Side-chain substitutions in a nanobody against an Alkalispirochaeta phosphatase-domain protein

The target was a tyrosine-specific protein phosphatase domain-containing protein from Alkalispirochaeta, and the binder was a 120-residue nanobody. Every structure and every statement about binding here came from computation, not experiment.

Target sequence: MRNWNNKLFMDAMPGRYSPLDRWIAEIAENQIDIVVCLASDGEIRKKSPAYAALREKKQILTDQMRLPVGDRGVVLKELPIQDFAAPAADETDQFWLLATELARRIDEGFRVFIHCAAGIGRTGLLAVAVLMMTGMGRKEALEEISRAGSGPETSEQKSLLEAGSTL

Starting nanobody: QVQLQESGGGLVQAGGSLRLSCAASGSDSIALYIDWDRQAPGKQRELVATIFRRGRALYADSVKGRFTISRDNAKNTVYLQMNSLKPEDTAVYYCNALYRDDSGRRKSYWGQGTQVTVSS

Modelled complex:
């Protein structure tokens, strides 16, 4: 997993380019508390059947959706974004609320893993937004996530982040 | 340093309203954001609403359309107007604010919370 400051982790879809058991081990090694999925169920079934099978075991525990990974499970957050796209116009408030919530969890010492299909464009979009919601400027957040190997790839993704800098 | 004090909690019947206040003191800087969070017994703390320094507000889906966050800069106070209250809204409500210190570092502060109880 690539990361920012050992708090915000990024990679491709679990089980896509390496065995799912490797990802499960990394969740434990990095003490990940929250997994954020930006890929659709259809993408997951196509690109990682093992991960799709794991996600069938998700369940609500203590009012939160969890995957049975590690001793305590991990919190699962989902916001499907179309590949090479930004969130739909009617989902932009939901996107920024998710970024804000994740930023608050990071400030509380929680560790967050974000993935899409490749772990670059959509993952980088949310990762930059999360850093912005910690109070970091947009340019600095872009540079930090770029060092971690991710970032927005389309003009729509970049425009969403510019709009967020005026909040 | 910065101190946040919540007030306005209490017992209210379902369908009723409450207005929470979060008064800030002890800072020369302007808060980057001010949040209202809530935590019910045995549940995780959740973000309810946030207001940014330029006045944009965001709301959790569970409260959107019922709650309104606002600020009064003259009083250094942020409010949460809670309408159409439901038993599920029963929780301790906390305000949280992020400030930039003199060195440009960011630091968050929490109030001690105020209890809201909504009876059926």

Residues are numbered sequentially along each chain, not by an antibody scheme. The starting nanobody lay across a helical face of the target and the neighbouring loops. In CDR1, Tyr33 hydrogen-bonded to target Arg104 and Asp35 formed a salt bridge with it. In CDR2, Phe52, Arg54 and Arg56 gathered around target Leu167, while Leu58 rested on target Asp93, Trp96 and Leu97. From CDR3, Arg106 reached the loop beyond target Thr134. The framework took part too: Leu47 lay on the helix, and Lys43, Arg45 and Lys64 paired with target Asp63, Glu108 and Asp93, respectively.

Each round altered the best design so far, called the reference. Substitutions always refer to the nanobody.

Round 1. Thr50Gly, in CDR2, was predicted to be very harmful. The threonine had only grazed target Thr100 and Arg104, and the variant could not be placed on the target with confidence. Glycine has no side chain and loosens the backbone, so the threonine may have mattered more for the nanobody's shape than for direct contact. The starting design remained the reference.

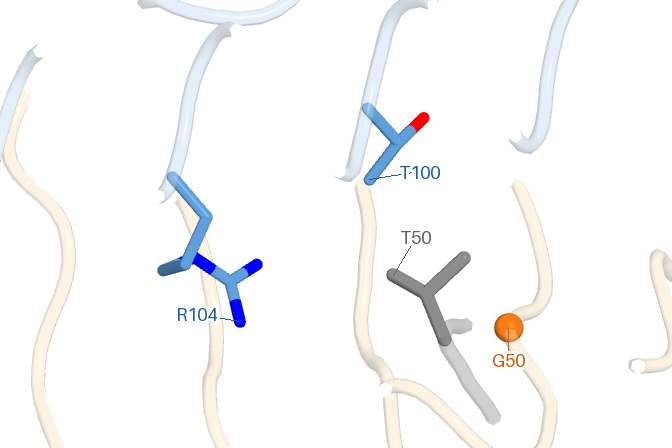
Thr50Gly beside target Thr100 and Arg104, with the old side chain in gray, the new one in orange and target residues in blue. Only one of the repeated predictions is pictured each time, with dashes for its possible hydrogen bonds; some don't hold up in repeat predictions, and the text doesn't count them.

Round 2. Tyr59Leu, in CDR2, was predicted to impair binding and was dropped. Both side chains merely brushed target Leu97. Elsewhere, nanobody Tyr33 moved from target Arg104 to Thr100 and the Met133 backbone, while nanobody Asp35 stopped packing on Arg104 and Asp37 gained a salt bridge to it. These mixed changes did not clearly explain the decline.

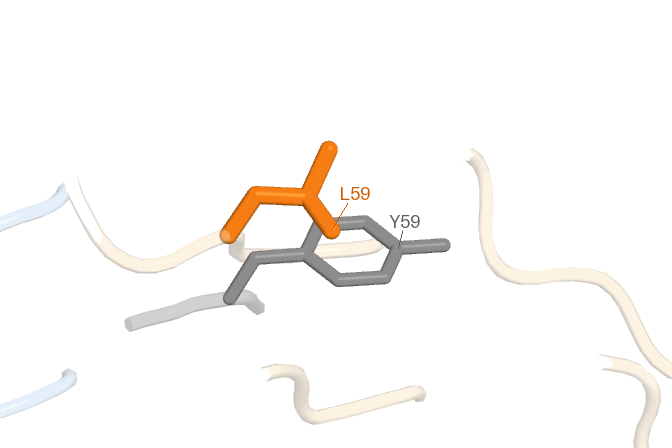
Tyr59Leu, with no target residue close enough to be drawn.

Round 3. With Arg106Asn, in CDR3, predicted affinity was about the same. Asparagine kept the hydrogen bond to the target Thr134 backbone and added one to Gly135, but lost arginine's packing against Met136. Nanobody Arg100 also bonded to the Gly135 backbone. Either polar side chain could apparently serve this loop, and the reference kept its arginine.

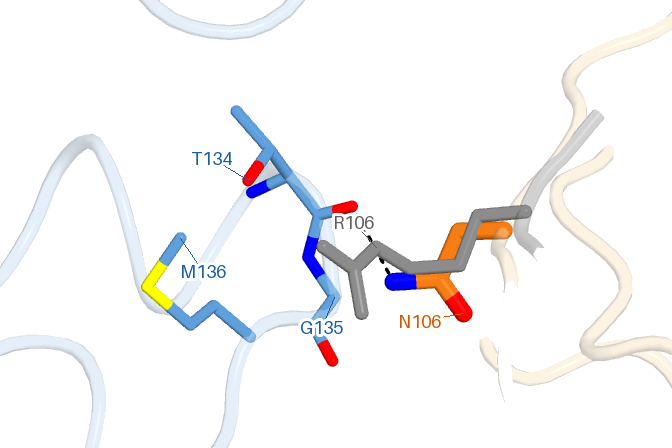
Arg106Asn with target Thr134, Gly135 and Met136.

Round 4. Arg54Tyr, in CDR2, was predicted to bind far worse and was discarded. Arginine had leaned against target Leu167, the last residue of the chain, whereas the variant had no reliable bound position. A broad, rigid ring may have fitted poorly where a flexible chain could adapt.

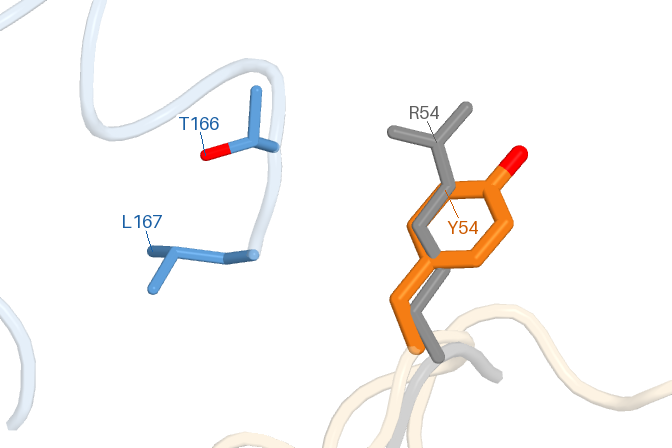
Arg54Tyr with target Thr166 and Leu167.

Round 5. Phe52Val and Arg54Thr in CDR2, together with Leu98Trp in CDR3, were predicted to impair binding severely. Phe52 had covered target Met133 and Leu167, Arg54 had touched Leu167, and Leu98 had just reached Thr134 and Gly135. No dependable complex emerged. Shrinking the CDR2 side chains could have left a gap, and tryptophan could have crowded the loop, but their effects were inseparable. None was kept.

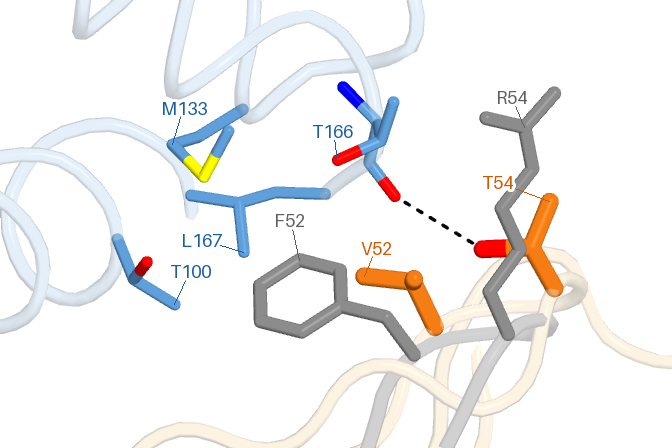
Phe52Val and Arg54Thr with target Thr100, Met133, Thr166 and Leu167.

Round 6. Combining Leu32Ser in CDR1, Arg54Tyr in CDR2 and Arg100Ala in CDR3 gave a much lower predicted affinity, and the set was rejected. Nanobody Leu32 and Arg100 had only skimmed target Gly135, and the variant's placement was uncertain. Because Arg54Tyr alone had done similar damage, this round revealed little about its companions.

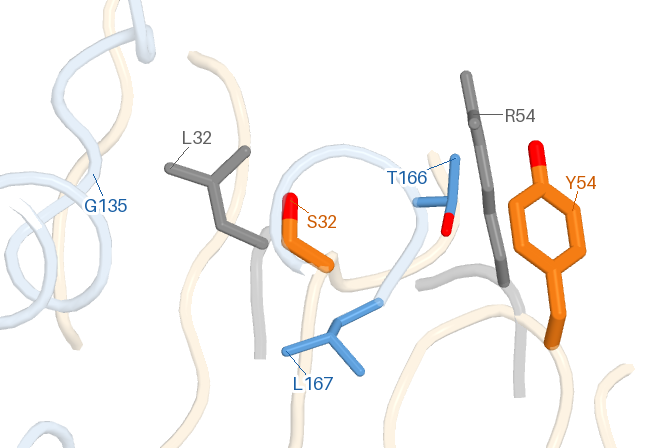
Arg54Tyr and Leu32Ser with target Gly135, Thr166 and Leu167.

Round 7. Arg54His was predicted to be harmful, though less so than tyrosine. Histidine made only glancing contact with target Thr166 and Leu167, giving up arginine's packing. Nanobody Tyr33 gained a hydrogen bond to the target Met133 backbone, and Tyr59 and Asp61 bonded to target Gln94, while Asp35 lost its packing on target Arg104. A ring again seemed ill suited to position 54, and the reference stood.

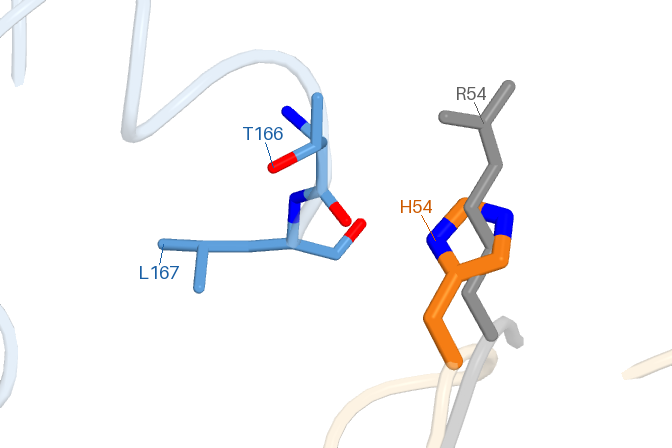
Arg54His with target Thr166 and Leu167.

Round 8. Phe52Tyr and Leu58Val in CDR2, with Ser108Tyr in CDR3, were predicted to improve binding. Tyr52 preserved the ring's packing on target Met133 and Leu167 and added a hydrogen bond to Thr100, as its hydroxyl allows. The smaller Val58 still touched target Asp93 and Leu97 but no longer Trp96. Where serine had made no lasting contact, Tyr108 lay against target Arg104 and Asp107 and bonded to the Met133 backbone. Nanobody Tyr33 shifted from Arg104 to Thr100 and Met133, and Asp35 lost its packing on Arg104. The new tyrosines offered a plausible explanation, but no substitution could be credited individually. All three entered the reference.

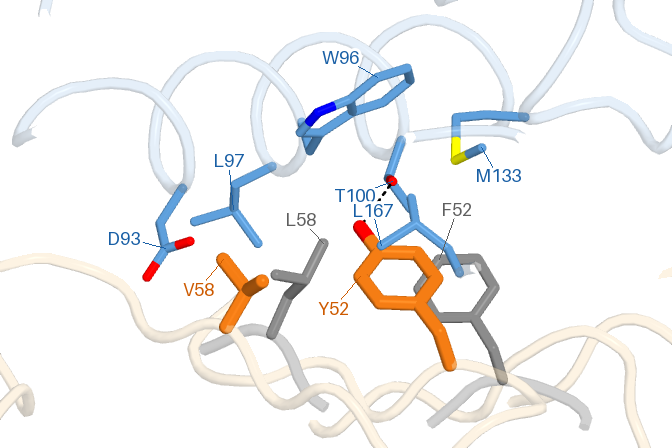
Phe52Tyr and Leu58Val with target Asp93, Trp96, Leu97, Thr100, Met133 and Leu167.

Round 9. Arg54Asn was predicted to be helpful and was carried forward. In this reference, arginine had packed against target Thr166 and Leu167. Asparagine stayed against Leu167 and added a hydrogen bond to the Thr166 backbone. Its short amide probably met the end of the target chain in a way that arginine and the rings had not, although the rings had been tried in the earlier background.

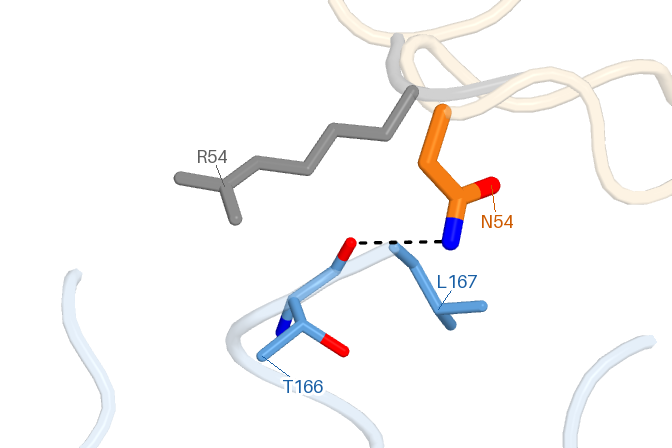
Arg54Asn with target Thr166 and Leu167.

Round 10. After Tyr52Val, predicted affinity was far lower. Tyrosine had hydrogen-bonded to target Thr100 and the Trp96 backbone while packing on Leu167, and the valine variant had no trustworthy bound arrangement. Valine lacks both the reach and the hydroxyl, so this result, consistent with round 5, suggested that the site needed a large ring. Tyr52 stayed.

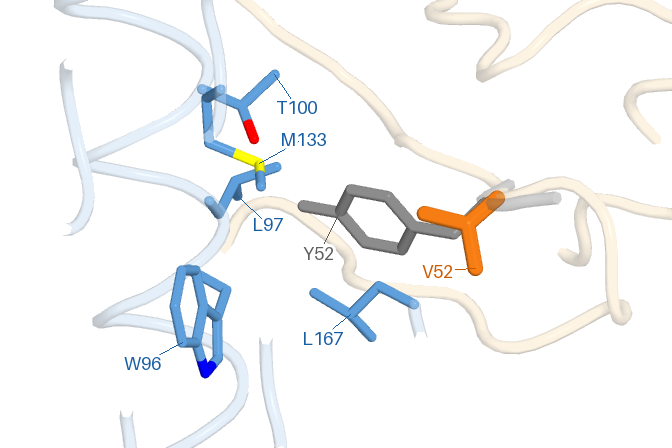
Tyr52Val, with the variant laid onto the earlier design's pose, beside target Trp96, Leu97, Thr100, Met133 and Leu167.

Round 11. Leu98Phe, in CDR3, was predicted to bind much worse and was not adopted. Leucine had rested on target Thr134. Phenylalanine touched both Thr134 and Gly135, and nanobody Arg56 gained a hydrogen bond to target Thr92. The contacts did not account for the loss, though the larger ring may have strained the fit against the loop.

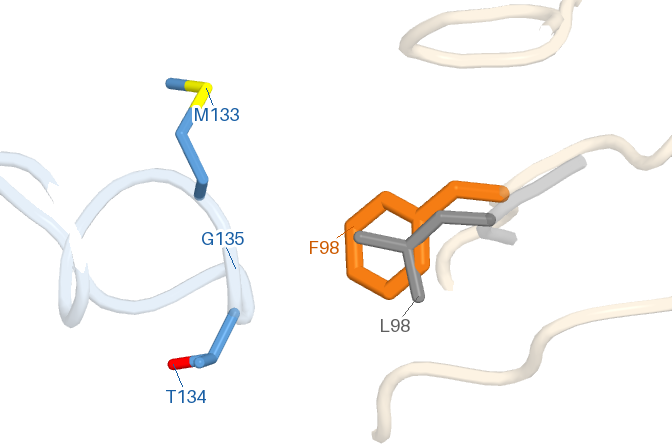
Leu98Phe with target Met133, Thr134 and Gly135.

Round 12. Arg56Tyr, in CDR2, was predicted to improve binding. Arginine's salt bridge with target Asp93 became a hydrogen bond, the packing on Leu167 persisted, and the ring added contact with Trp96. Nanobody Tyr52 also regained its packing on target Met133. An exposed salt bridge competes with water, so trading it for nonpolar contact while keeping a polar link probably paid off. This variant became the reference.

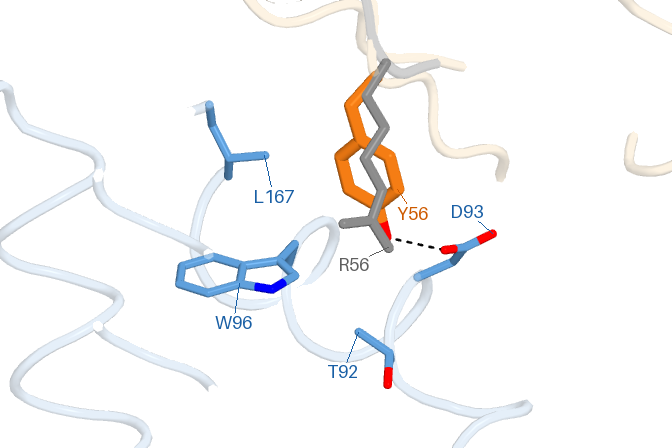
Arg56Tyr with target Thr92, Asp93, Trp96 and Leu167.

Round 13. Leu98Phe, now alongside Tyr56, was predicted to be strongly harmful. The ring again extended from target Thr134 to Gly135. This time nanobody Asn54 lost its packing on target Thr166, and framework Trp110 lost contact with target Arg104. Similar outcomes in both backgrounds supported the idea that position 98 had little spare room, and leucine was retained.

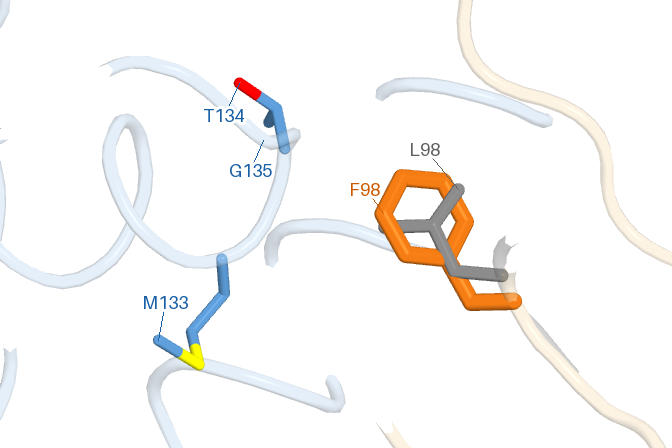
Leu98Phe with target Met133, Thr134 and Gly135.

Round 14. Tyr33Phe, in CDR1, was predicted to impair binding greatly. The ring still lay on target Thr100 and Met133, but removing the hydroxyl removed the hydrogen bond to the Met133 backbone. So small a chemical change pointed to that bond as important, perhaps because the backbone group was otherwise covered without a partner. The reference kept tyrosine.

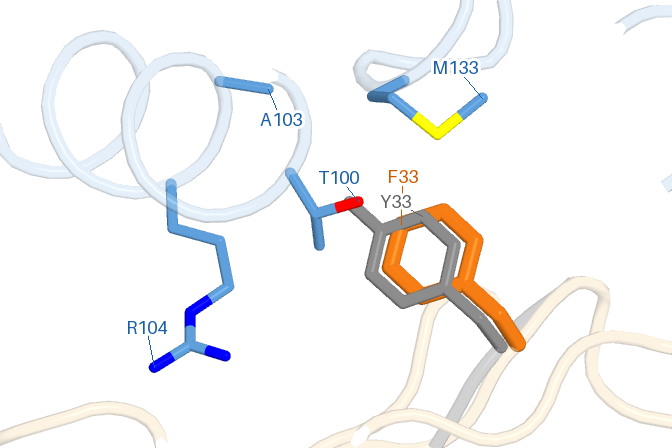
Tyr33Phe with target Thr100, Ala103, Arg104 and Met133.

Round 15. Asn54Arg, Leu98Phe and Arg106Phe together were predicted to bind far worse, and none was kept. Asn54 and Arg106 had bonded to the backbone of target Thr166 and Thr134, respectively, and Leu98 had packed on Thr134. The variant could not be positioned reliably. It reversed a favorable substitution and repeated an unfavorable one, so the effect of phenylalanine at 106 remained unknown.

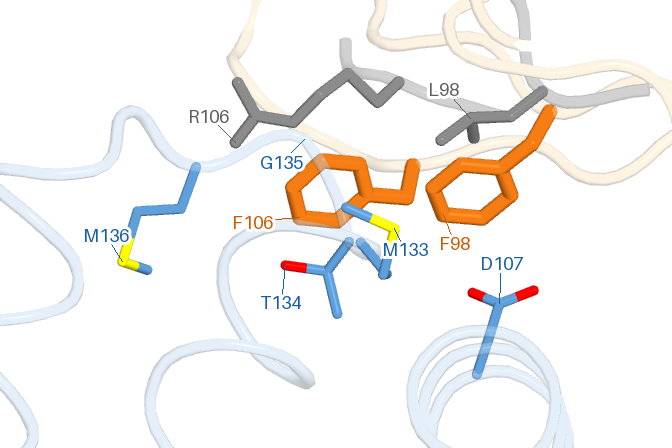
Arg106Phe and Leu98Phe with target Asp107, Met133, Thr134, Gly135 and Met136.

Round 16. Lys107Arg, in CDR3, was predicted to be harmless but brought no gain. Neither side chain engaged the target consistently, and the positive charge was conserved. Nanobody Asn54 lost its packing on target Thr166 without evident cost. The reference was unchanged.

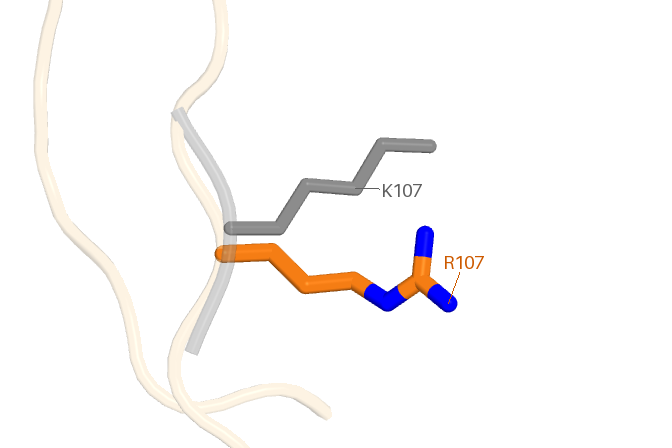
Lys107Arg, with no target residue near enough to be drawn.

Round 17. Tyr33Arg in CDR1, Ala57Thr in CDR2 and Asp102Ser in CDR3 lowered predicted affinity and were set aside. Arg33 kept the contact with target Thr100 and the bond to the Met133 backbone, but lost the packing on Met133. Position 57 still only grazed target Asp93, position 102 stayed out of steady contact, and nanobody Trp110 lost its packing on target Arg104. The preserved bond might explain why this variant suffered less than Tyr33Phe, though the accompanying substitutions left that uncertain.

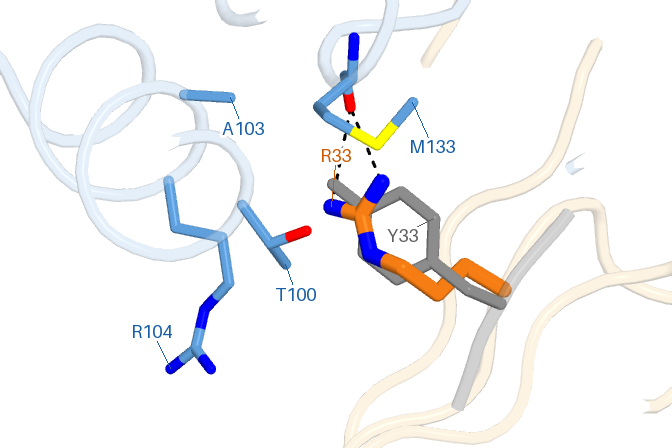
Tyr33Arg with target Thr100, Ala103, Arg104 and Met133.

The best design overall was the reference from round 12, carrying Phe52Tyr, Arg54Asn, Arg56Tyr, Leu58Val and Ser108Tyr. It was predicted to bind far better than the starting nanobody, and its interface was modelled with confidence.

Final nanobody: QVQLQESGGGLVQAGGSLRLSCAASGSDSIALYIDWDRQAPGKQRELVATIYRNGYAVYADSVKGRFTISRDNAKNTVYLQMNSLKPEDTAVYYCNALYRDDSGRRKYYWGQGTQVTVSS

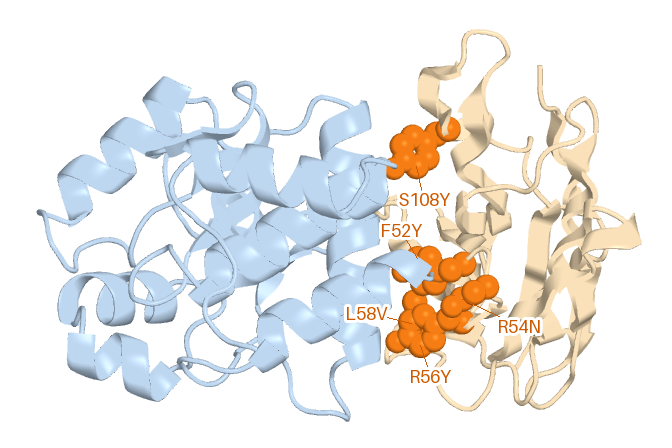
The whole final complex, with the target in pale blue, the nanobody in pale orange and the side chains that differ from the start as orange spheres.

Against this target, the predictions favored side chains that combined packing with a hydrogen bond. Tyrosine did both at nanobody position 33, against target Thr100 and Met133; at 52, among Trp96, Thr100, Met133 and Leu167; and at 56, against Asp93, Trp96 and Leu167. Position 54 favored a compact amide reaching the target Thr166 backbone. Beside target Thr134, leucine was preferred at 98, and either arginine or asparagine served at 106.

Around that core, target Arg104 paired with nanobody Asp35 and Asp37 and was covered by Tyr108 and Trp110, while nanobody Leu47 and Val58 lay on target Leu97. None of these nanobody residues was varied alone, so their individual worth was less certain. The predictions argued against glycine at 50, leucine at 59, valine at 52, rings at 54, phenylalanine at 98 and removal of the hydroxyl at 33.